Client: The target is the KTSC domain-containing protein from Leptolinea.
Target sequence: MTSKKIDGIIETARYDPEGKISLVRVYEKRGSTFSDLVLLTREQFISKLRTGKKFYVGKRIPYQASTFELGDPVSTADRSGFEVVISGPGRGIHDYLPDVPLF
Starting binder sequence: NKEEILEDIEHLIFMFKYFLNNGYELKEGLGRLFERSKEYVGVSDEEIEKAKKNKKERKRLIKKLIKLLEKEYERRKQ

Structure prediction before any mutation:
Amino acid sequence: MTSKKIDGIIETARYDPEGKISLVRVYEKRGSTFSDLVLLTREQFISKLRTGKKFYVGKRIPYQASTFELGDPVSTADRSGFEVVISGPGRGIHDYLPDVPLF
Amino acid sequence: NKEEILEDIEHLIFMFKYFLNNGYELKEGLGRLFERSKEYVGVSDEEIEKAKKNKKERKRLIKKLIKLLEKEYERRKQ
Repeated sequence: MTSKKIDGIIETARYDPEGKISLVRVYEKRGSTFSDLVLLTREQFISKLRTGKKFYVGKRIPYQASTFELGDPVSTADRSGFEVVISGPGRGIHDYLPDVPLF
Repeated sequence: NKEEILEDIEHLIFMFKYFLNNGYELKEGLGRLFERSKEYVGVSDEEIEKAKKNKKERKRLIKKLIKLLEKEYERRKQ
């Protein structure tokens, strides 16, 4: 059985007034552990997704090293000619990570 | 189609809650959210214009629309 590849975990997101993700805070895989929170812009985040990095919605479990509660995978999709950021089976035409808290 | 509509309403609610919590000044994005809301709930041009001009009216309309959209979501989901 092949274990799931996890390159990053999205903990929180910020949206601009037009409803596009502007920033995400993520943990990035660094060898066998994960980084502290890293702030990424939308373009930086999409760039990582386009290079094949596997990100999941999730939350760090406090007081436990590199331990996370994972949610849905995050991907991009083409919706009527616009690239959007979605989680799981998202079908809308907007950037939308419903299970990711705001910051 | 039903799932797409529900997700659109859900996104509207999510974005209005975002603005309510962050105290954003009026931007084109918020105006577009008010206009998108007309697709699902009754909101007048007068209400929208008041919200564009006055921060207290803006917060009031956002709170009102969240409640109306949540009710419409549940109505359509059944």
Every statement about binding here rests on computed structures and computed outcomes, not on measurements. The first design carries one substitution, N22R, near the end of the binder's helix 1. How does it compare with the start?

Consultant: N22R brings a predicted gain, so it becomes the reference. The starting binder has no reliably modelled placement on the target, so Asn22 has no trustworthy contacts to compare. With Arg22, the side chain is modelled hydrogen bonding to the backbone of the target's Phe103. It also lies near the target's Arg14, a like charge that could count against it. A plausible reading is that the long, polar arginine side chain earns more from reaching Phe103 than it loses beside Arg14.

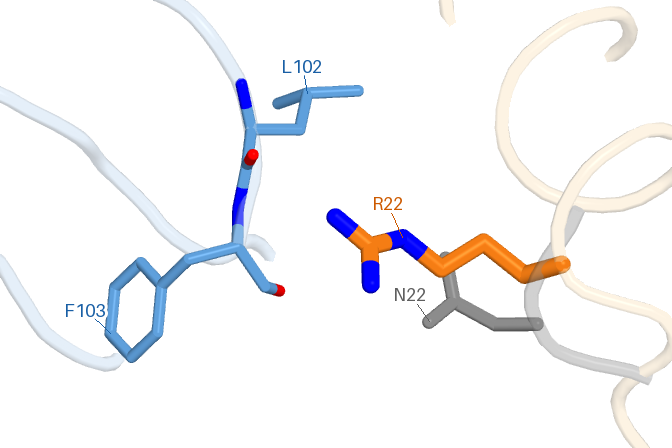
Close-up of N22R with the target's Leu102 and Phe103; the old side chain is gray, the new one orange and the target's residues blue. In every panel, a dashed line is a polar contact in that particular model; the description keeps to bonds found in a majority of the models.

Client: Next is E4K/D8F/R22E, three substitutions along helix 1. What happens when they are made together?

Consultant: A large predicted loss, and the reference stays as it was. There, Glu4 rests against the target's Arg91, Asp8 hydrogen bonds to His94, and Arg22 holds the Phe103 backbone. The triple variant has no dependable modelled placement, so the new side chains cannot be assigned contacts. Lysine at position 4 would put a positive charge where the reference has a negative one facing Arg91, which may contribute. The three changes came together, so the loss cannot be pinned on any one of them.

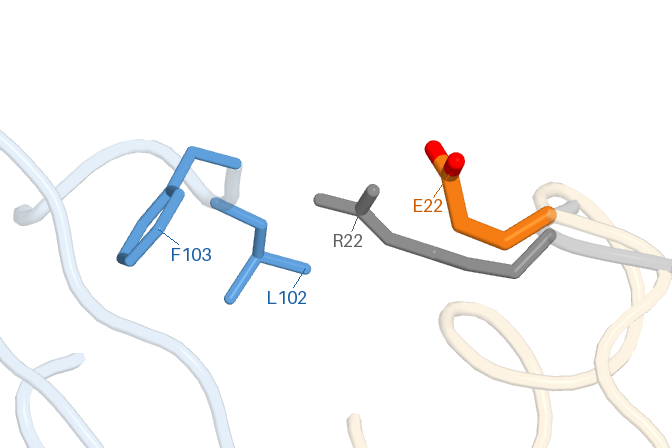
Close-up of R22E, laid onto the earlier design's pose, with the target's Leu102 and Phe103.

Client: Now H11W/L30N. Position 11 is in the middle of helix 1, and position 30 is in the loop before helix 2. Does the pair help or hurt?

Consultant: The pair is predicted to be beneficial, and both substitutions are carried forward. His11 already sits against the target's His94 and Tyr96 and hydrogen bonds to the Asp95 backbone. Trp11 keeps all of that and adds contact with Gly19. In the loop, Leu30 has only a marginal contact with the target's Pro17, whereas Asn30 hydrogen bonds to that residue's backbone. Elsewhere, the binder's Tyr18 now lies against Arg14, while Arg36 loses its hydrogen bond to His94. Tryptophan's larger aromatic surface probably suits this patch, though the pair does not separate its share from asparagine's.

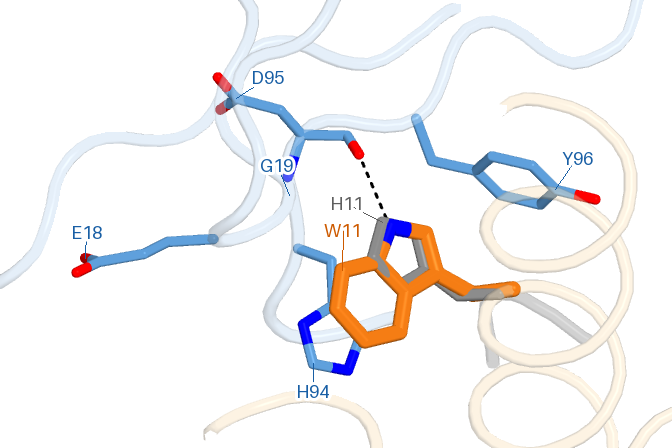
Close-up of H11W with the target's Glu18, Gly19, His94, Asp95 and Tyr96.

Client: The next design is F14M/N21F, again in helix 1. How does it fare?

Consultant: Another predicted gain, and both changes join the reference. Met14 covers the same target residues as Phe14 did: Tyr15, Tyr96 and Leu102. Position 21 changes more visibly, since Asn21 has no lasting contact and Phe21 settles against Phe103. The surroundings shift too. Tyr18 moves its hydrogen bond from the Tyr15 backbone to that of Phe103, and Tyr24 picks up one to the Tyr15 backbone. Glu7 no longer packs against Gly92, and Phe19 no longer touches Asp16. The new aromatic contact at position 21 may well help, but the methionine arrived with it.

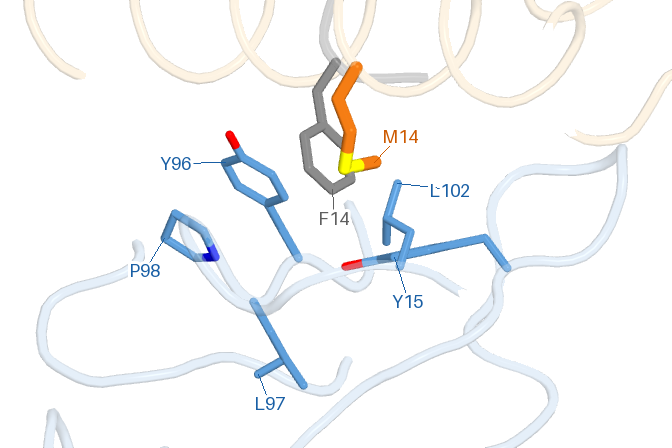
Close-up of F14M with the target's Tyr15, Tyr96, Leu97, Pro98 and Leu102.

Client: Y18F/F21E alters two neighbours on that stretch of helix. What is the verdict?

Consultant: The design is predicted to be strongly deleterious, so the reference holds. Tyr18 lies against the target's Arg14, Tyr15 and Leu102 and hydrogen bonds to the Phe103 backbone. Phe18 retains only the Leu102 contact. Glu21 has no steady contact, where Phe21 packed on Phe103. Arg22 regains a hydrogen bond to the Phe103 backbone but gives up its packing on Arg14. Phenylalanine lacks tyrosine's hydroxyl, and glutamate is a charged replacement for a greasy ring, so either change could be costly.

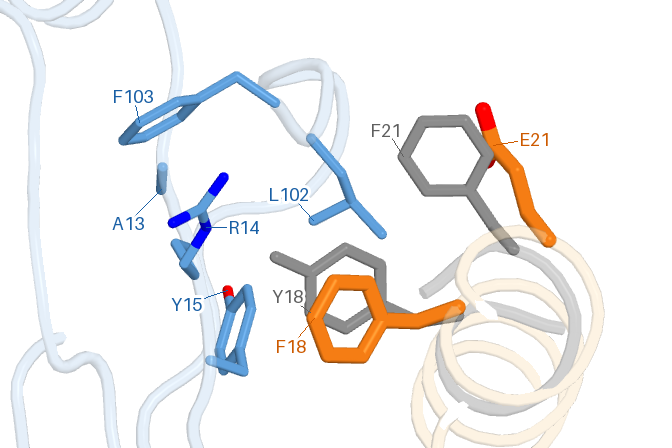
Close-up of Y18F and F21E with the target's Ala13, Arg14, Tyr15, Leu102 and Phe103.

Client: E7D/F21Y looks gentler: an acid for an acid and an aromatic for an aromatic. Is it?

Consultant: Gentler, perhaps, but still a predicted loss; neither substitution is kept. Glu7, toward the start of helix 1, hydrogen bonds to the target's Gly92 backbone and packs against Tyr96. Asp7 keeps the Tyr96 contact and loses the hydrogen bond, possibly because its side chain is shorter. Tyr21, meanwhile, has no lasting contact, so the packing on Phe103 disappears. The design does not show which loss matters more.

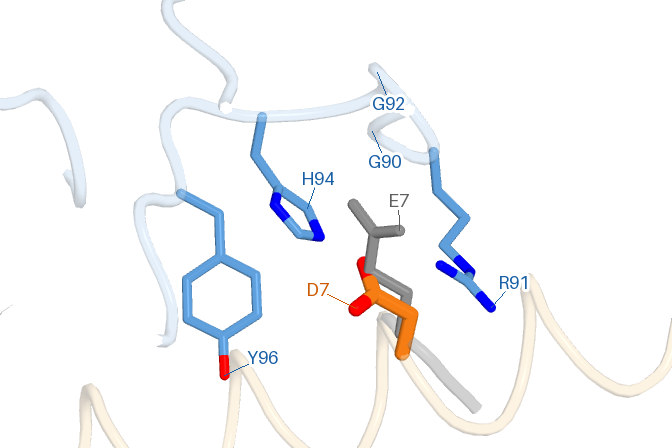
Close-up of E7D with the target's Gly90, Arg91, Gly92, His94 and Tyr96.

Client: What about E7M/F19H/G29K, which spans helix 1 and the following loop?

Consultant: This one comes with a large predicted loss, and the reference is unchanged. On contacts alone that is surprising. Met7 touches more of the target than Glu7 does, reaching Gly90, Arg91, Gly92 and Tyr96. His19 stays against Pro17, as Phe19 did, and Lys29 forms a salt bridge with Glu18 where Gly29 had no steady contact. What goes missing is Glu7's hydrogen bond to the Gly92 backbone, which methionine's nonpolar side chain cannot replace. That may be part of the answer, but three substitutions changed at once.

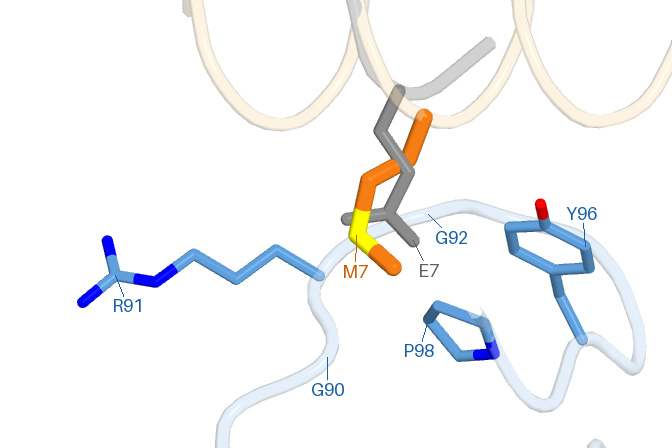
Close-up of E7M with the target's Gly90, Arg91, Gly92, Tyr96 and Pro98.

Client: E7A/N30L trims position 7 and returns position 30 to leucine. How does that turn out?

Consultant: Far worse than the reference, by prediction, so Glu7 and Asn30 remain. Ala7 makes only slight contact with the target's Arg91 and Gly92, losing both the hydrogen bond and the packing on Tyr96. Position 30 says less: Asn30 now only grazes Glu18 in the reference, and Leu30 has no lasting contact. Tyr18 gains a hydrogen bond to the Tyr15 backbone, while Tyr24 loses its own to the same residue. Alanine is probably too small and nonpolar to do glutamate's job, although the leucine is not ruled out as a contributor.

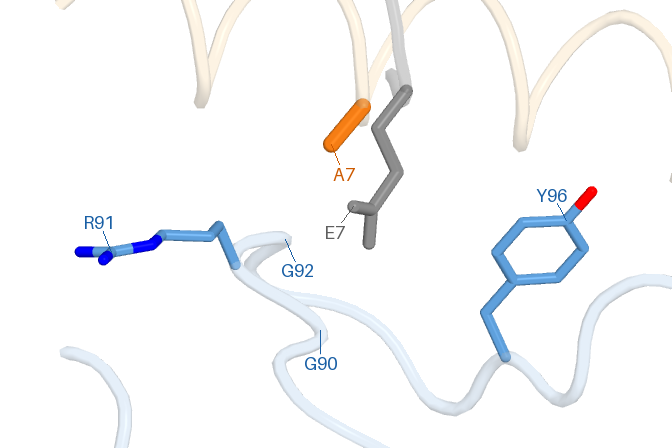
Close-up of E7A with the target's Gly90, Arg91, Gly92 and Tyr96.

Client: With W11F/R32K, one aromatic replaces another in helix 1 and one positive charge replaces another in helix 2. What is predicted?

Consultant: A loss, and the reference stands. Phe11 preserves the packing on Gly19, His94 and Tyr96 and even adds Tyr15, but the hydrogen bond to the Asp95 backbone is gone. Phenylalanine has no polar group in its side chain, which offers a likely reason. Lys32, like Arg32, only grazes Glu18. Tyr24 also loses its hydrogen bond to the Tyr15 backbone, so the effect is not cleanly assigned to position 11.

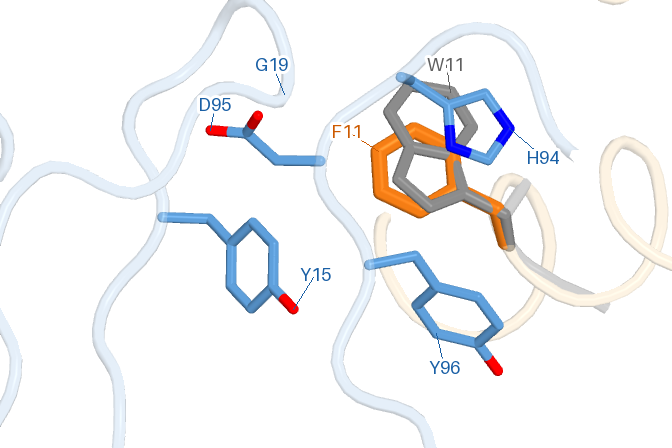
Close-up of W11F with the target's Tyr15, Gly19, His94, Asp95 and Tyr96.

Client: Y24L/N30D moves to the loop after helix 1. Does the loop tolerate it?

Consultant: Not according to the prediction, which shows a large loss; nothing is carried forward. Tyr24 hydrogen bonds to the target's Tyr15 backbone and packs against Asp16 and Pro17. Leu24 keeps no steady contact, and Asp30 also loses Asn30's slight touch on Glu18. Aspartate would bring a negative charge near that acidic residue, so both positions are suspects.

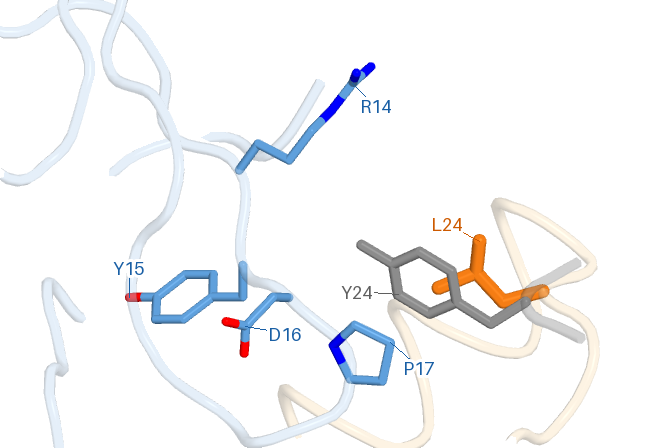
Close-up of Y24L with the target's Arg14, Tyr15, Asp16 and Pro17.

Client: And Y24N/N30D, with a polar residue at 24 and the same aspartate at 30?

Consultant: This design is also predicted to be strongly deleterious, leaving the reference in place. Asn24 is polar, yet it makes no lasting contact, so Tyr24's hydrogen bond and packing both vanish. Asp30 again has no steady partner. Asparagine may simply be too small to stand in for tyrosine, but the shared N30D keeps the cause open.

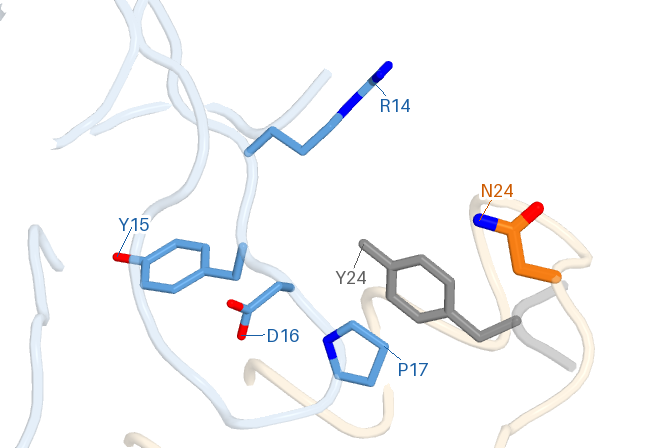
Close-up of Y24N with the target's Arg14, Tyr15, Asp16 and Pro17.

Client: E7R/D8A/M14A changes three contact positions of helix 1. What is the result?

Consultant: A large predicted loss; all three original side chains stay. Arg7 still packs on Tyr96 but lacks Glu7's hydrogen bond to the Gly92 backbone. Ala8 swaps Asp8's hydrogen bond to His94 for packing on Ile93. Ala14 keeps Tyr96 but drops Tyr15 and Leu102, consistent with its smaller size. Trp11 gains a hydrogen bond to the Gly19 backbone, while Arg22 loses its packing on Arg14 and Tyr24 its hydrogen bond to the Tyr15 backbone. With this much changing, no single substitution can take the blame.

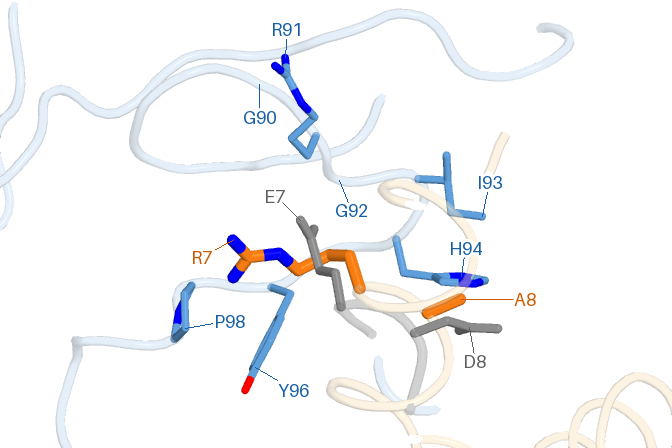
Close-up of E7R and D8A with the target's Gly90, Arg91, Gly92, Ile93, His94, Tyr96 and Pro98.

Client: E4T/E7L removes two acids near the start of helix 1. How does the binder respond?

Consultant: By prediction, much worse than the reference, which therefore keeps both acids. The model no longer places this binder reliably, so Thr4 and Leu7 have no contacts worth reading. In the reference, Glu4 only grazes Arg91, while Glu7 makes its hydrogen bond to Gly92 and packs on Tyr96. Losing two negative charges near the positive Arg91 could plausibly hurt, but the pair does not divide the effect.

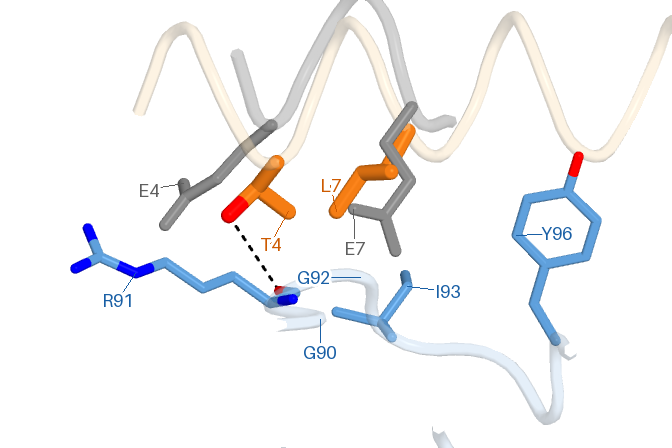
Close-up of E7L and E4T with the target's Gly90, Arg91, Gly92, Ile93 and Tyr96.

Client: Y24E/L33V revisits the loop position and adds a change in helix 2. Where does it land?

Consultant: It is predicted to be neutral, and the reference is retained. Glu24 gives up Tyr24's hydrogen bond to the Tyr15 backbone and most of its packing, leaving a faint contact with Pro17. Val33 brushes Pro17 and Glu18, where Leu33 brushed only Pro17. Arg32 gains a hydrogen bond to the Glu18 backbone, which may offset some of the loss. Tyr24's contacts are evidently not indispensable in every context.

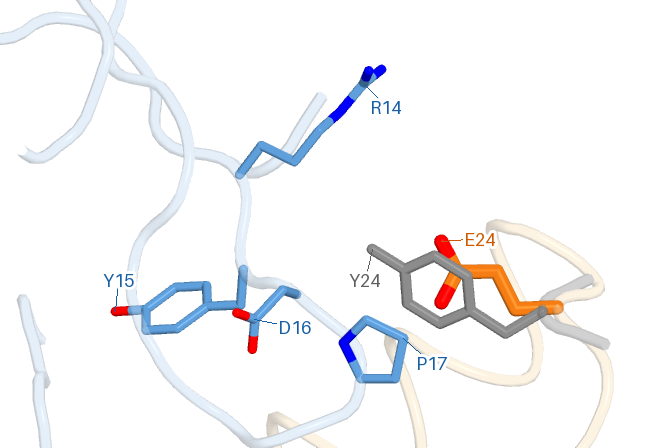
Close-up of Y24E with the target's Arg14, Tyr15, Asp16 and Pro17.

Client: R22N returns position 22 to asparagine, with nothing else altered. What does it do?

Consultant: It causes a large predicted loss, and because it stands alone, the effect belongs to this substitution. Arg22 packs on the target's Arg14 despite the like charge; Asn22 has no steady contact. Tyr18 also loses its packing on Arg14 and Tyr24 its hydrogen bond to the Tyr15 backbone, while Leu26 gains contact with Pro17. The shorter asparagine probably cannot cover the same ground. Arg22 remains in the reference.

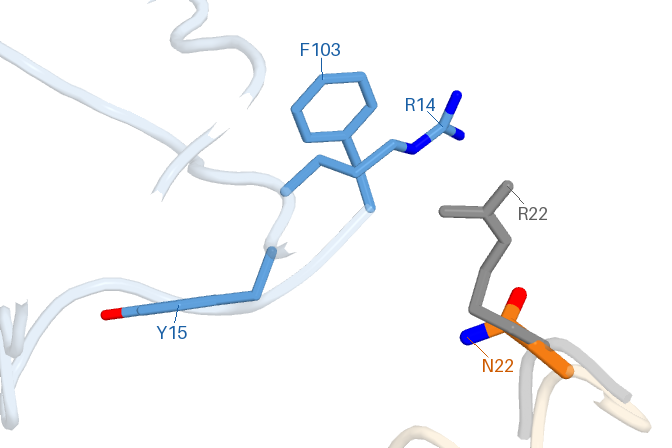
Close-up of R22N with the target's Arg14, Tyr15 and Phe103.

Client: E25Y/G29K/R32E changes two loop residues and one in helix 2. Does it move the prediction?

Consultant: Yes, to a predicted gain, and all three substitutions enter the reference. The contacts do not explain it. Glu25 and Gly29 have no lasting contact beforehand, nor do Tyr25 and Lys29 afterwards. Arg32's slight touch on Glu18 disappears with Glu32. Which of the three helps, and how, stays open.

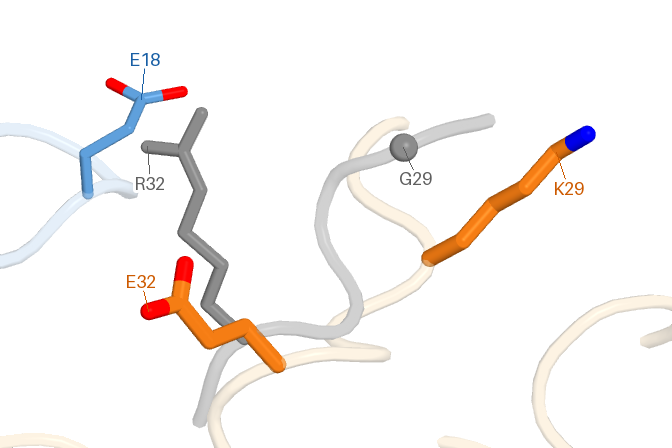
Close-up of R32E and G29K with the target's Glu18.

Client: W11R/Y24F/E28S touches helix 1 and two loop positions. What is the outcome?

Consultant: A predicted loss, so none of it is kept. Arg11 hydrogen bonds to the Gly19 and Asp95 backbones and still packs on His94 and Tyr96, but Trp11's packing on Gly19 is lost. Phe24 stays against Asp16 and Pro17 without tyrosine's hydrogen bond to the Tyr15 backbone. Ser28 only skims Pro17, where Glu28 packed on it while sitting near the like-charged Glu18. Asp8's hydrogen bond to His94 and Phe21's packing on Phe103 also go. Replacing an aromatic side chain at position 11 with a charged one may hurt, but it has company here.

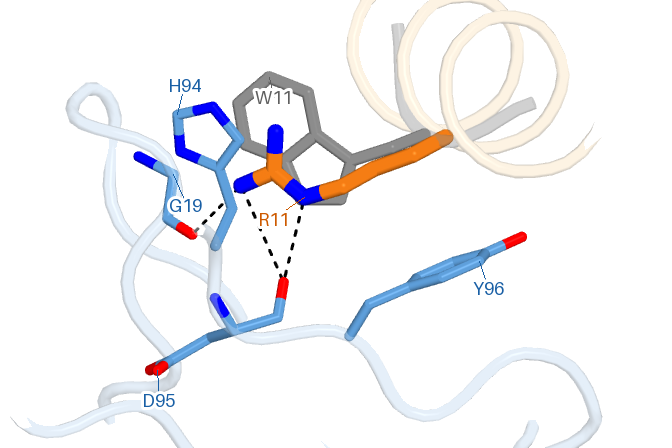
Close-up of W11R with the target's Gly19, His94, Asp95 and Tyr96.

Client: Which design is the best overall, then?

Consultant: It is the reference as it stood before that last design, carrying H11W, F14M, N21F, N22R, E25Y, G29K, L30N and R32E. It is predicted to be far better than the start, with a confidently modelled interface.
Final binder sequence: NKEEILEDIEWLIMMFKYFLFRGYYLKEKNGELFERSKEYVGVSDEEIEKAKKNKKERKRLIKKLIKLLEKEYERRKQ

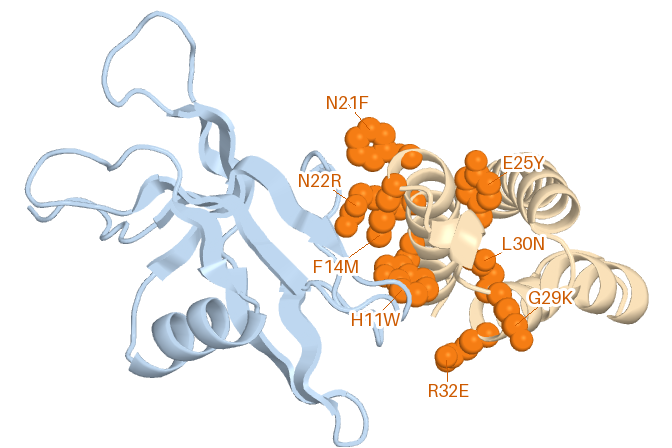
The whole final complex, with the target pale blue, the binder pale orange and the side chains that differ from the start as orange spheres.

Client: What does this target want from a binder?

Consultant: The predictions favor a helix 1 that carries most of the interface, helped by the loop after it. The clearest lesson is at position 22, where arginine wins and asparagine loses when changed alone: a long side chain that reaches the Arg14 and Phe103 region, even beside a like charge. Position 7 favors glutamate. Aspartate, methionine, alanine, arginine and leucine all come with losses, always alongside other changes, and none shows the hydrogen bond to the Gly92 backbone.

Position 11 favors tryptophan, which combines broad packing on Gly19, His94 and Tyr96 with a hydrogen bond to the Asp95 backbone; phenylalanine and arginine each keep only part of that. More tentatively, position 18 suits tyrosine, position 21 a phenylalanine against Phe103, and position 14 a sizeable nonpolar side chain such as methionine. Acids at positions 4 and 8 fit the neighbourhood of Arg91 and His94, though they were only ever changed in company.

Position 24 is less strict. Tyrosine makes the best contacts, yet glutamate is neutral in one pairing, and the losses with leucine and asparagine both include N30D. What to avoid, then, is shortening Arg22, replacing Glu7, or stripping the aromatic and polar character from Trp11. Extra contacts are not a safe guide by themselves: methionine at position 7 gains several in a design that loses badly, while the gain with E25Y/G29K/R32E comes with no new ones.